Residue replacements in a nanobody designed against a Blautia HPr domain-containing protein

Target, the HPr domain-containing protein or one domain of it: MCVQVCFKEVNEIVNFVNKVSEAPFQIDACYGSYMVDAKSIMGMMAIGAGKKVELKIYSDEGVGNLEQLIRTYAA

Starting nanobody: DVQLVESGGGLVQAGGSLRLSCAASGFTFSDYQMYWGRQAPGKGREWVSFIQDDGSAKAYASSVKGRFTISRDNAKNTLYLQMNNLKPEDTALYYCAKASLSDEELVISWGQGTQVTVSS

The site is largely hydrophobic. Target helices supply Val10, Asn11 and Val14, along with Ile41, Met42, Gly43, Met45, Ala46 and Ile47. Beside them, target Ser33 leads into a strand carrying Tyr34, Met35 and Val36. The binder covers the helices with all three CDRs and two framework tryptophans, and its CDR3 also reaches the strand.

Structures and binding outcomes here are all computed, not measured. Numbering is sequential along each chain, with no antibody scheme. Each variant is made from, and compared with, the parent sequence, meaning the best binder so far.

1. Changing lysine 58 to arginine in CDR2 leaves the modelled likelihood of binding about the same. Both side chains are long and positively charged, and both only graze target Val10 and Asn11. The parent sequence keeps lysine.

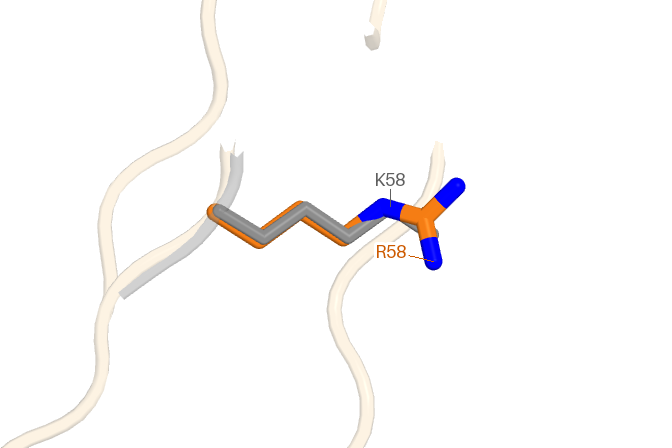
Lysine 58 to arginine, with the old side chain gray and the new one orange; target residues, blue in close-ups, are too distant to be drawn here. The close-ups each come from a single predicted structure, whose polar contacts are dashed; the text counts only contacts that most of the models share.

2. With tyrosine 35 to threonine in CDR1, the nanobody is about as likely to bind, by the model. Tyrosine rests against target Met42 and Met45, while the shorter threonine reaches only Met42. The ring and its Met45 contact therefore seem to offer little net benefit, but the replacement is not adopted.

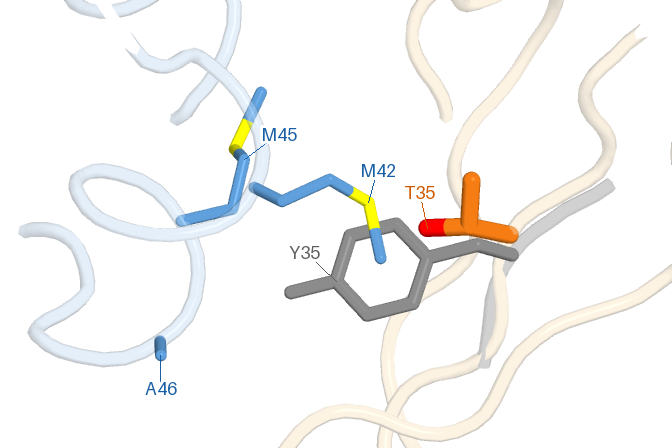
Tyrosine 35 to threonine, beside target Met42, Met45 and Ala46.

3. Glutamate 104 to leucine, in CDR3, makes no real difference to predicted binding. Glutamate lies against target Ser33, whereas leucine brushes Ser33, Tyr34 and Met35. The negative charge appears dispensable, and a hydrophobic side chain finds no close fit here. Glutamate stays.

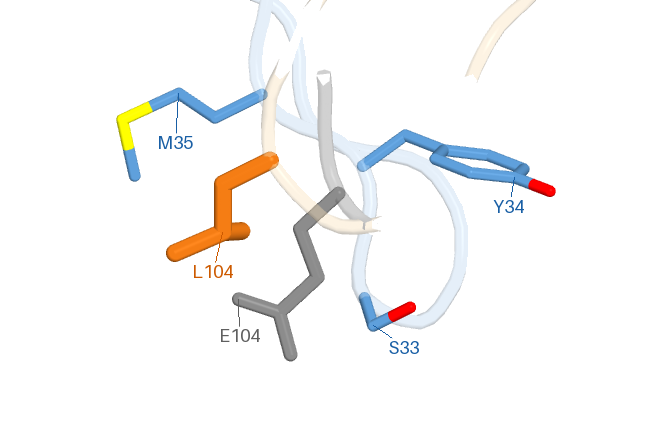
Glutamate 104 to leucine, near target Ser33, Tyr34 and Met35.

4. This variant pairs leucine 101 to tyrosine with isoleucine 108 to phenylalanine, and the model finds it neither more nor less likely to bind. In CDR3, Tyr101 keeps leucine's contact with target Tyr34 but gives up Ala46 and Ile47, while Phe108 still meets target Met42. Elsewhere, binder Tyr35 gains a hydrogen bond to the backbone of target Ala46, and binder Trp47 and Leu106 pick up target Met42 and Ala46, respectively. Gains and losses may cancel, and neither replacement is kept.

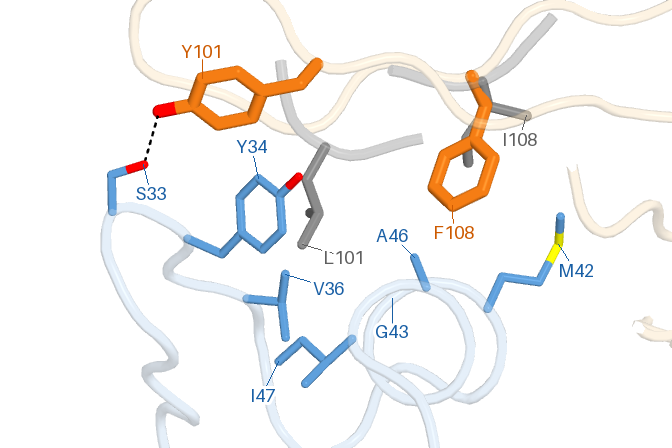
Leucine 101 to tyrosine and isoleucine 108 to phenylalanine, among target residues including Tyr34, Met42, Ala46 and Ile47.

5. Alanine 57 to tryptophan, in CDR2, makes binding far less likely in the model. Alanine sits just within reach of target Val10, and with tryptophan the complex cannot be placed reliably. The large indole may not fit, though there are no dependable contacts to confirm that. Alanine stays.

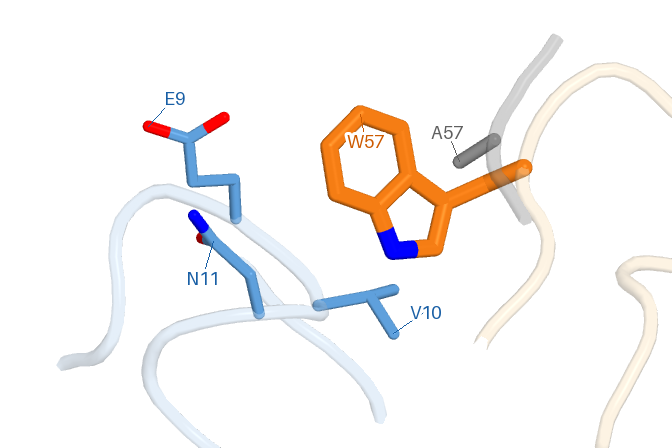
Alanine 57 to tryptophan, near target Glu9, Val10 and Asn11.

6. Combining phenylalanine 50 to methionine, lysine 58 to arginine and serine 102 to phenylalanine gives a variant predicted to be less likely to bind, and it is dropped. The contacts do not show why. In CDR2, Met50 still lies against target Val10 and Met45, and Arg58 remains peripheral. In CDR3, Phe102 only skims target Tyr34, as serine does. Since Arg58 is neutral alone, suspicion falls on the other two replacements.

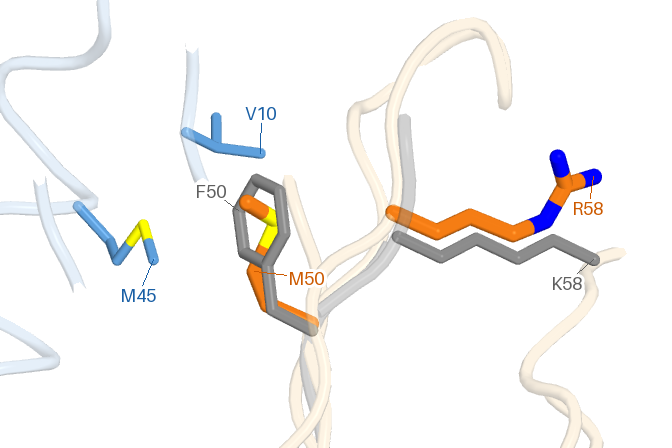
Phenylalanine 50 to methionine and lysine 58 to arginine, with target Val10 and Met45.

7. Alanine 59 to phenylalanine, leucine 101 to methionine and glutamate 104 to histidine together make the nanobody less likely to bind, by the model. In the parent sequence, CDR2's Ala59 lightly touches target Val10, Asn11, Val14 and Met45, while Leu101 and Glu104 lie toward the strand. The variant has no trustworthy pose, so crowding at position 59 is only one possible cause. None is kept.

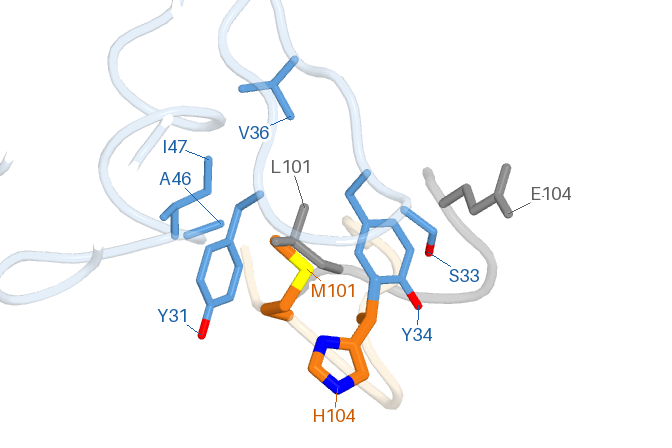
Leucine 101 to methionine and glutamate 104 to histidine, with target residues including Ser33, Tyr34, Ala46 and Ile47.

8. With alanine 59 to glutamine and isoleucine 108 to tyrosine, modelled binding becomes far less likely. Both put larger, more polar groups near hydrophobic surface, the first by target Val10 and Val14 and the second by Met42. No reliable arrangement of the complex emerges, and the two effects cannot be separated. The parent sequence stands.

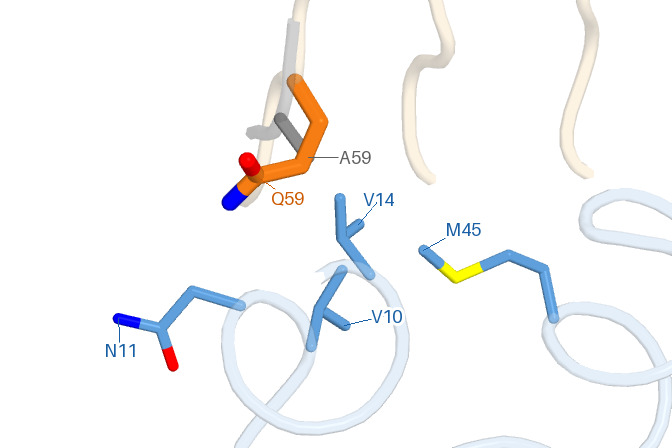
Alanine 59 to glutamine, facing target Val10, Asn11, Val14 and Met45.

9. Aspartate 103 to asparagine and isoleucine 108 to valine, both in CDR3, give a variant that is more likely to bind, by the model. Asn103 sheds a negative charge and a faint contact with target Tyr34. The smaller Val108 still meets target Met42, and binder Leu106 now joins it there. Either charge removal or repacking could be responsible. This becomes the parent sequence.

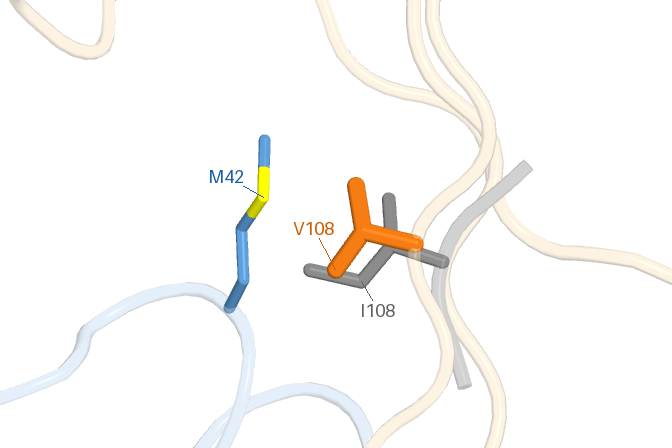
Isoleucine 108 to valine, next to target Met42.

10. Alanine 59 to isoleucine leaves the nanobody far less likely to bind in the prediction, and is discarded. Isoleucine presses on target Val10, Asn11 and Val14, which alanine only brushes. Meanwhile, binder Trp47 loses target Val14 and binder Leu106 loses target Met42. This single replacement suggests that bulk at position 59 buys local contact at the expense of the wider fit.

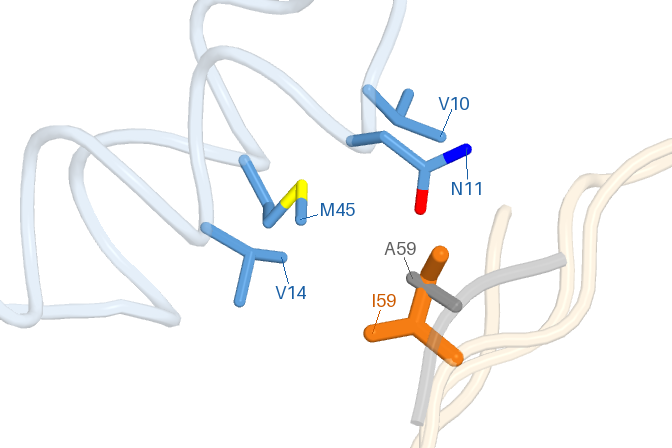
Alanine 59 to isoleucine, with target Val10, Asn11, Val14 and Met45.

11. The replacements are glutamine 52 to serine, glutamate 104 to arginine and glutamate 105 to asparagine, and the model judges binding more likely. Ser52 in CDR2 loses a marginal contact with target Val10. In CDR3, Arg104 trades packing against target Ser33 for light touches along Ser33 to Met35, and position 105 still grazes target Tyr34. These contacts do not explain the gain, though a less negative CDR3 might contribute. All three are carried forward.

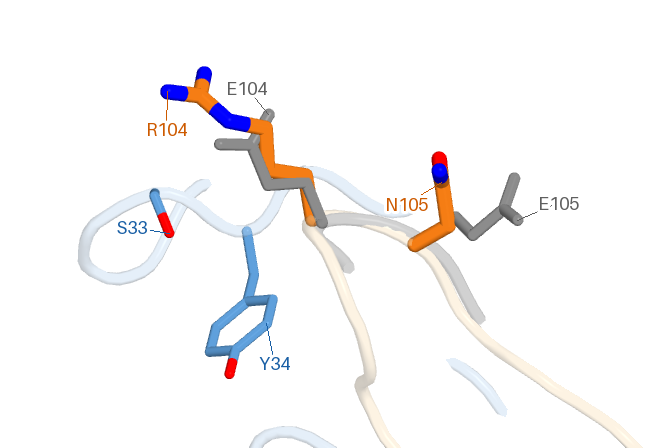
Glutamate 104 to arginine and glutamate 105 to asparagine, beside target Ser33 and Tyr34.

12. A variant carrying tyrosine 35 to arginine, lysine 58 to threonine and leucine 101 to threonine is far less likely to bind, by the model. In the parent sequence, Tyr35 contacts target Met42 and Met45 and hydrogen bonds to the Met42 backbone, Leu101 covers target Tyr34, Ala46 and Ile47, and Lys58 is peripheral. Burying a charge at 35 or shortening 101 could be costly, but the new pose is too uncertain to tell. The variant is set aside.

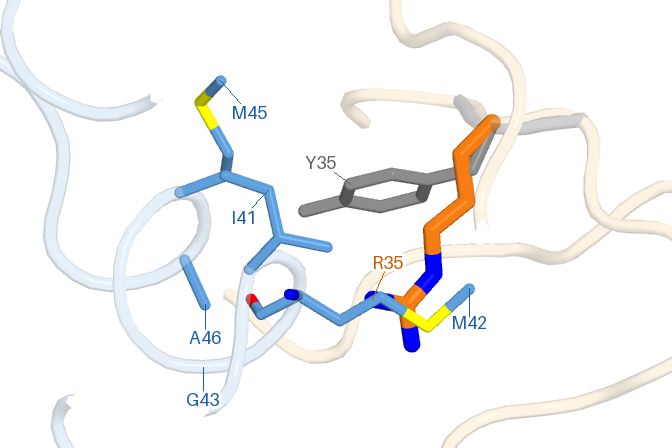
Tyrosine 35 to arginine, laid onto the earlier design's pose, with target Ile41, Met42, Gly43, Met45 and Ala46.

13. Glutamine 33 to tryptophan, lysine 58 to methionine and alanine 59 to tyrosine lower the predicted likelihood of binding, and are not kept. In CDR1, Trp33 lies against target Val10 and Met45 but lacks glutamine's hydrogen bond to the Met45 backbone. Met58 makes no lasting contact, and Tyr59 meets only target Val10. Binder Trp47 gains a hydrogen bond to target Asn18, and binder Phe50 gains target Val14 and Ile41, while binder Tyr35 and Ala57 lose their packing on target Met45 and Val10, respectively. The added bulk seems to shift how the nanobody sits.

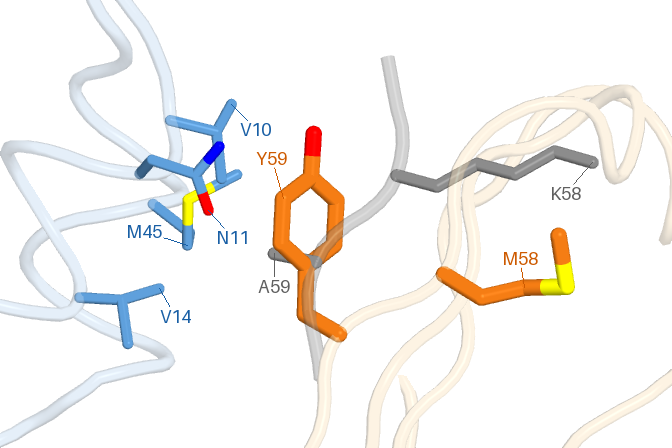
Alanine 59 to tyrosine and lysine 58 to methionine, near target Val10, Asn11, Val14 and Met45.

14. Changing tyrosine 35 to asparagine makes the nanobody far more likely to bind, by the model. Asparagine stays against target Met42, giving up tyrosine's hydrogen bond to that backbone and its contact with Met45. The gains appear elsewhere: binder Gln33 now rests on target Met45 and adds a hydrogen bond to the Ala46 backbone, and binder Arg104 forms a backbone-to-backbone hydrogen bond with target Met35. Removing the ring may let the loops settle closer. Size alone is an incomplete explanation, since threonine is neutral in variant 2, so asparagine's own shape and polarity or the intervening replacements probably matter. This is the new parent sequence.

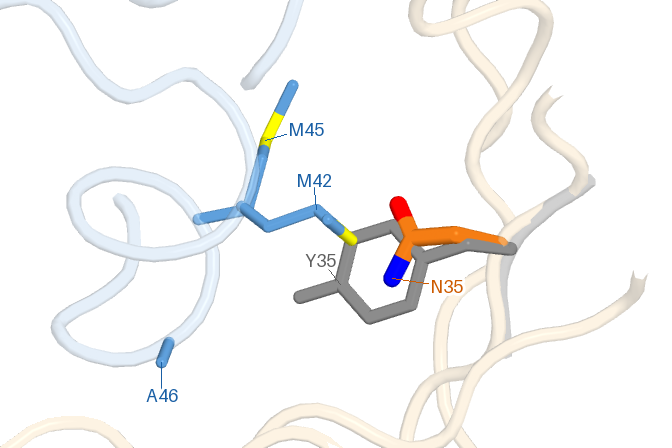
Tyrosine 35 to asparagine, beside target Met42, Met45 and Ala46.

15. Serine 102 to methionine leaves predicted binding essentially unchanged. Either side chain only skims target Tyr34, so the extra hydrophobic length apparently finds nothing to fill at this CDR3 position. Serine stays.

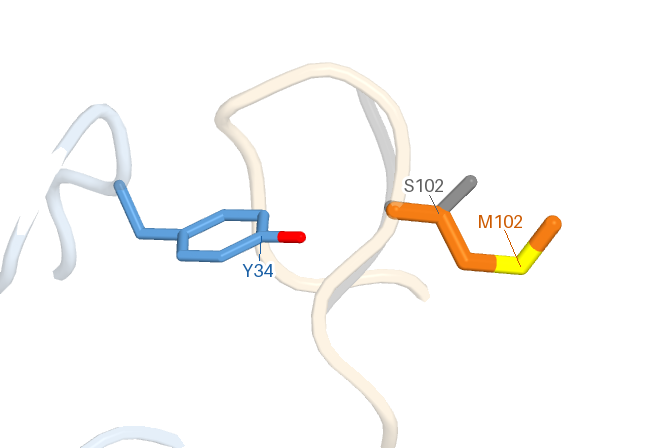
Serine 102 to methionine, near target Tyr34.

16. With glutamine 33 to leucine, the model finds binding less likely. Glutamine's amide hydrogen bonds to the backbone of target Met45 and Ala46, which leucine's side chain cannot do, and leucine scarcely reaches either residue. Target Met42 also exchanges binder Ala99 for Trp47 and Ala97 as packing partners. The lost hydrogen bonds are the likeliest cost, since even a hydrophobic helix can expose backbone that favors a polar partner. Glutamine is retained.

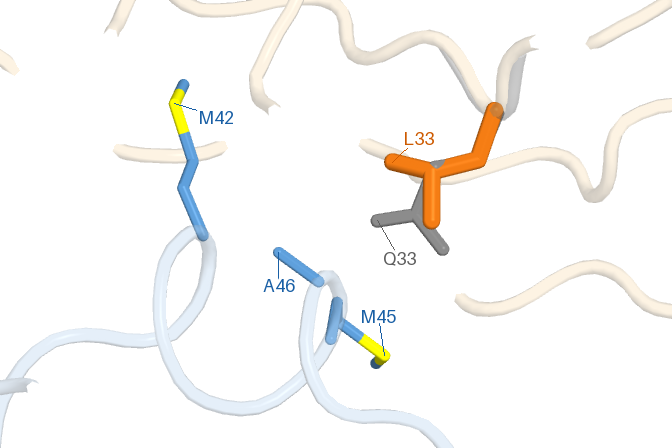
Glutamine 33 to leucine, with target Met42, Met45 and Ala46.

17. Arginine 104 to histidine gives a variant about as likely to bind as the parent sequence, by the model. Histidine preserves the backbone hydrogen bond with target Met35 and replaces packing against target Ser33 with hydrogen bonds to its side chain and backbone. Such bonds may gain little where water can make them too. Arginine stays.

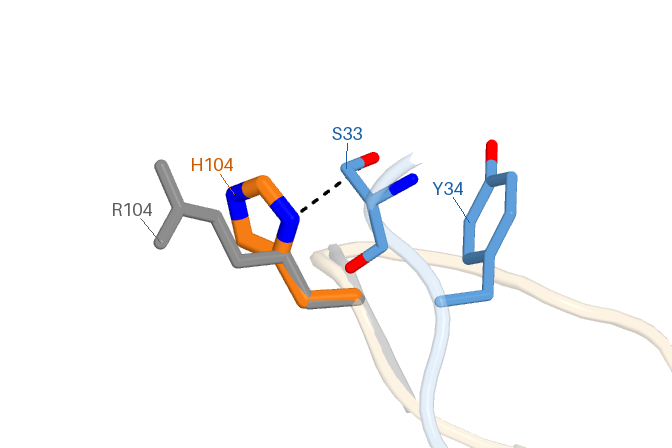
Arginine 104 to histidine, beside target Ser33 and Tyr34.

18. Together, glutamine 33 to leucine, asparagine 103 to leucine and arginine 104 to threonine make modelled binding far less likely. Leu33 again forfeits the hydrogen bonds to target Met45 and Ala46, and binder Trp47 and Ala97 again meet target Met42. Leu103 only brushes target Ser33 and Tyr34, while Thr104 keeps the backbone bond to target Met35 but loses Ser33. The drop is larger than with Leu33 alone, suggesting an added cost from one or both CDR3 replacements. None is kept.

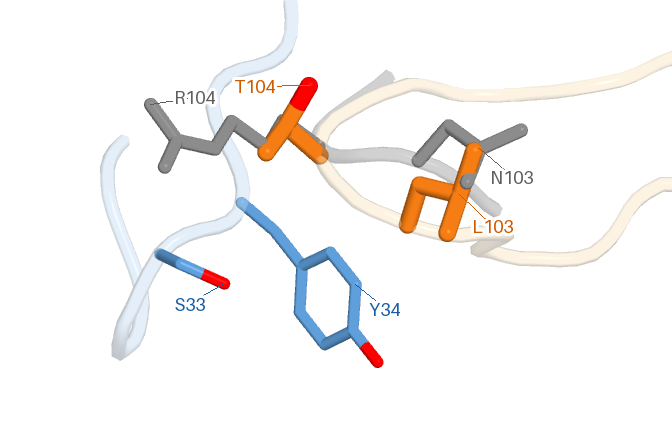
Arginine 104 to threonine and asparagine 103 to leucine, near target Ser33 and Tyr34.

The best design overall is variant 14, which has a confidently predicted interface and is far more likely to bind than the starting nanobody, by the model. It carries tyrosine 35 to asparagine, glutamine 52 to serine, aspartate 103 to asparagine, glutamate 104 to arginine, glutamate 105 to asparagine and isoleucine 108 to valine.

Final nanobody: DVQLVESGGGLVQAGGSLRLSCAASGFTFSDYQMNWGRQAPGKGREWVSFISDDGSAKAYASSVKGRFTISRDNAKNTLYLQMNNLKPEDTALYYCAKASLSNRNLVVSWGQGTQVTVSS

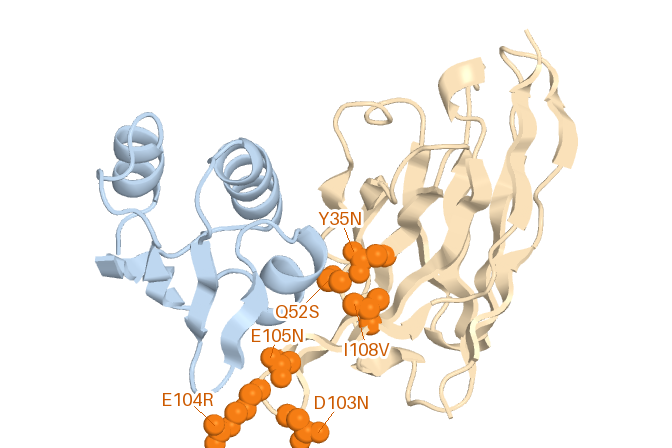
The whole final complex, with the target pale blue, the binder pale orange and the side chains that differ from the start as orange spheres.

Against this target, the predictions favor hydrophobic cover over the helices. Binder Trp47 lies on target Val14 and Ile41, and binder Phe50 on target Val10 and Met45. Binder Ala99, Leu106 and Trp110 gather around target Met42, and binder Leu101 bridges target Tyr34, Ala46 and Ile47. These roles rest mainly on the modelled structure, as none of these binder residues is replaced alone.

Within that cover, the predictions favor a few well-placed polar groups on the binder: glutamine at 33 to hydrogen bond to the target backbone, and asparagine rather than tyrosine at 35. Position 104 pairs with target Met35 through its backbone, with arginine and histidine serving about equally. A less acidic CDR3 accompanies two gains, although neither isolates charge as the cause.

The predictions disfavor bulk at binder positions 57 and 59, where alanine fares best and every variant with a larger residue falls behind. They also disfavor a hydrophobic residue at 33 and, less certainly, a charge at 35. Larger side chains at 58 and 102 show no predicted benefit, and extra contacts in one place are worth little if they displace those around them.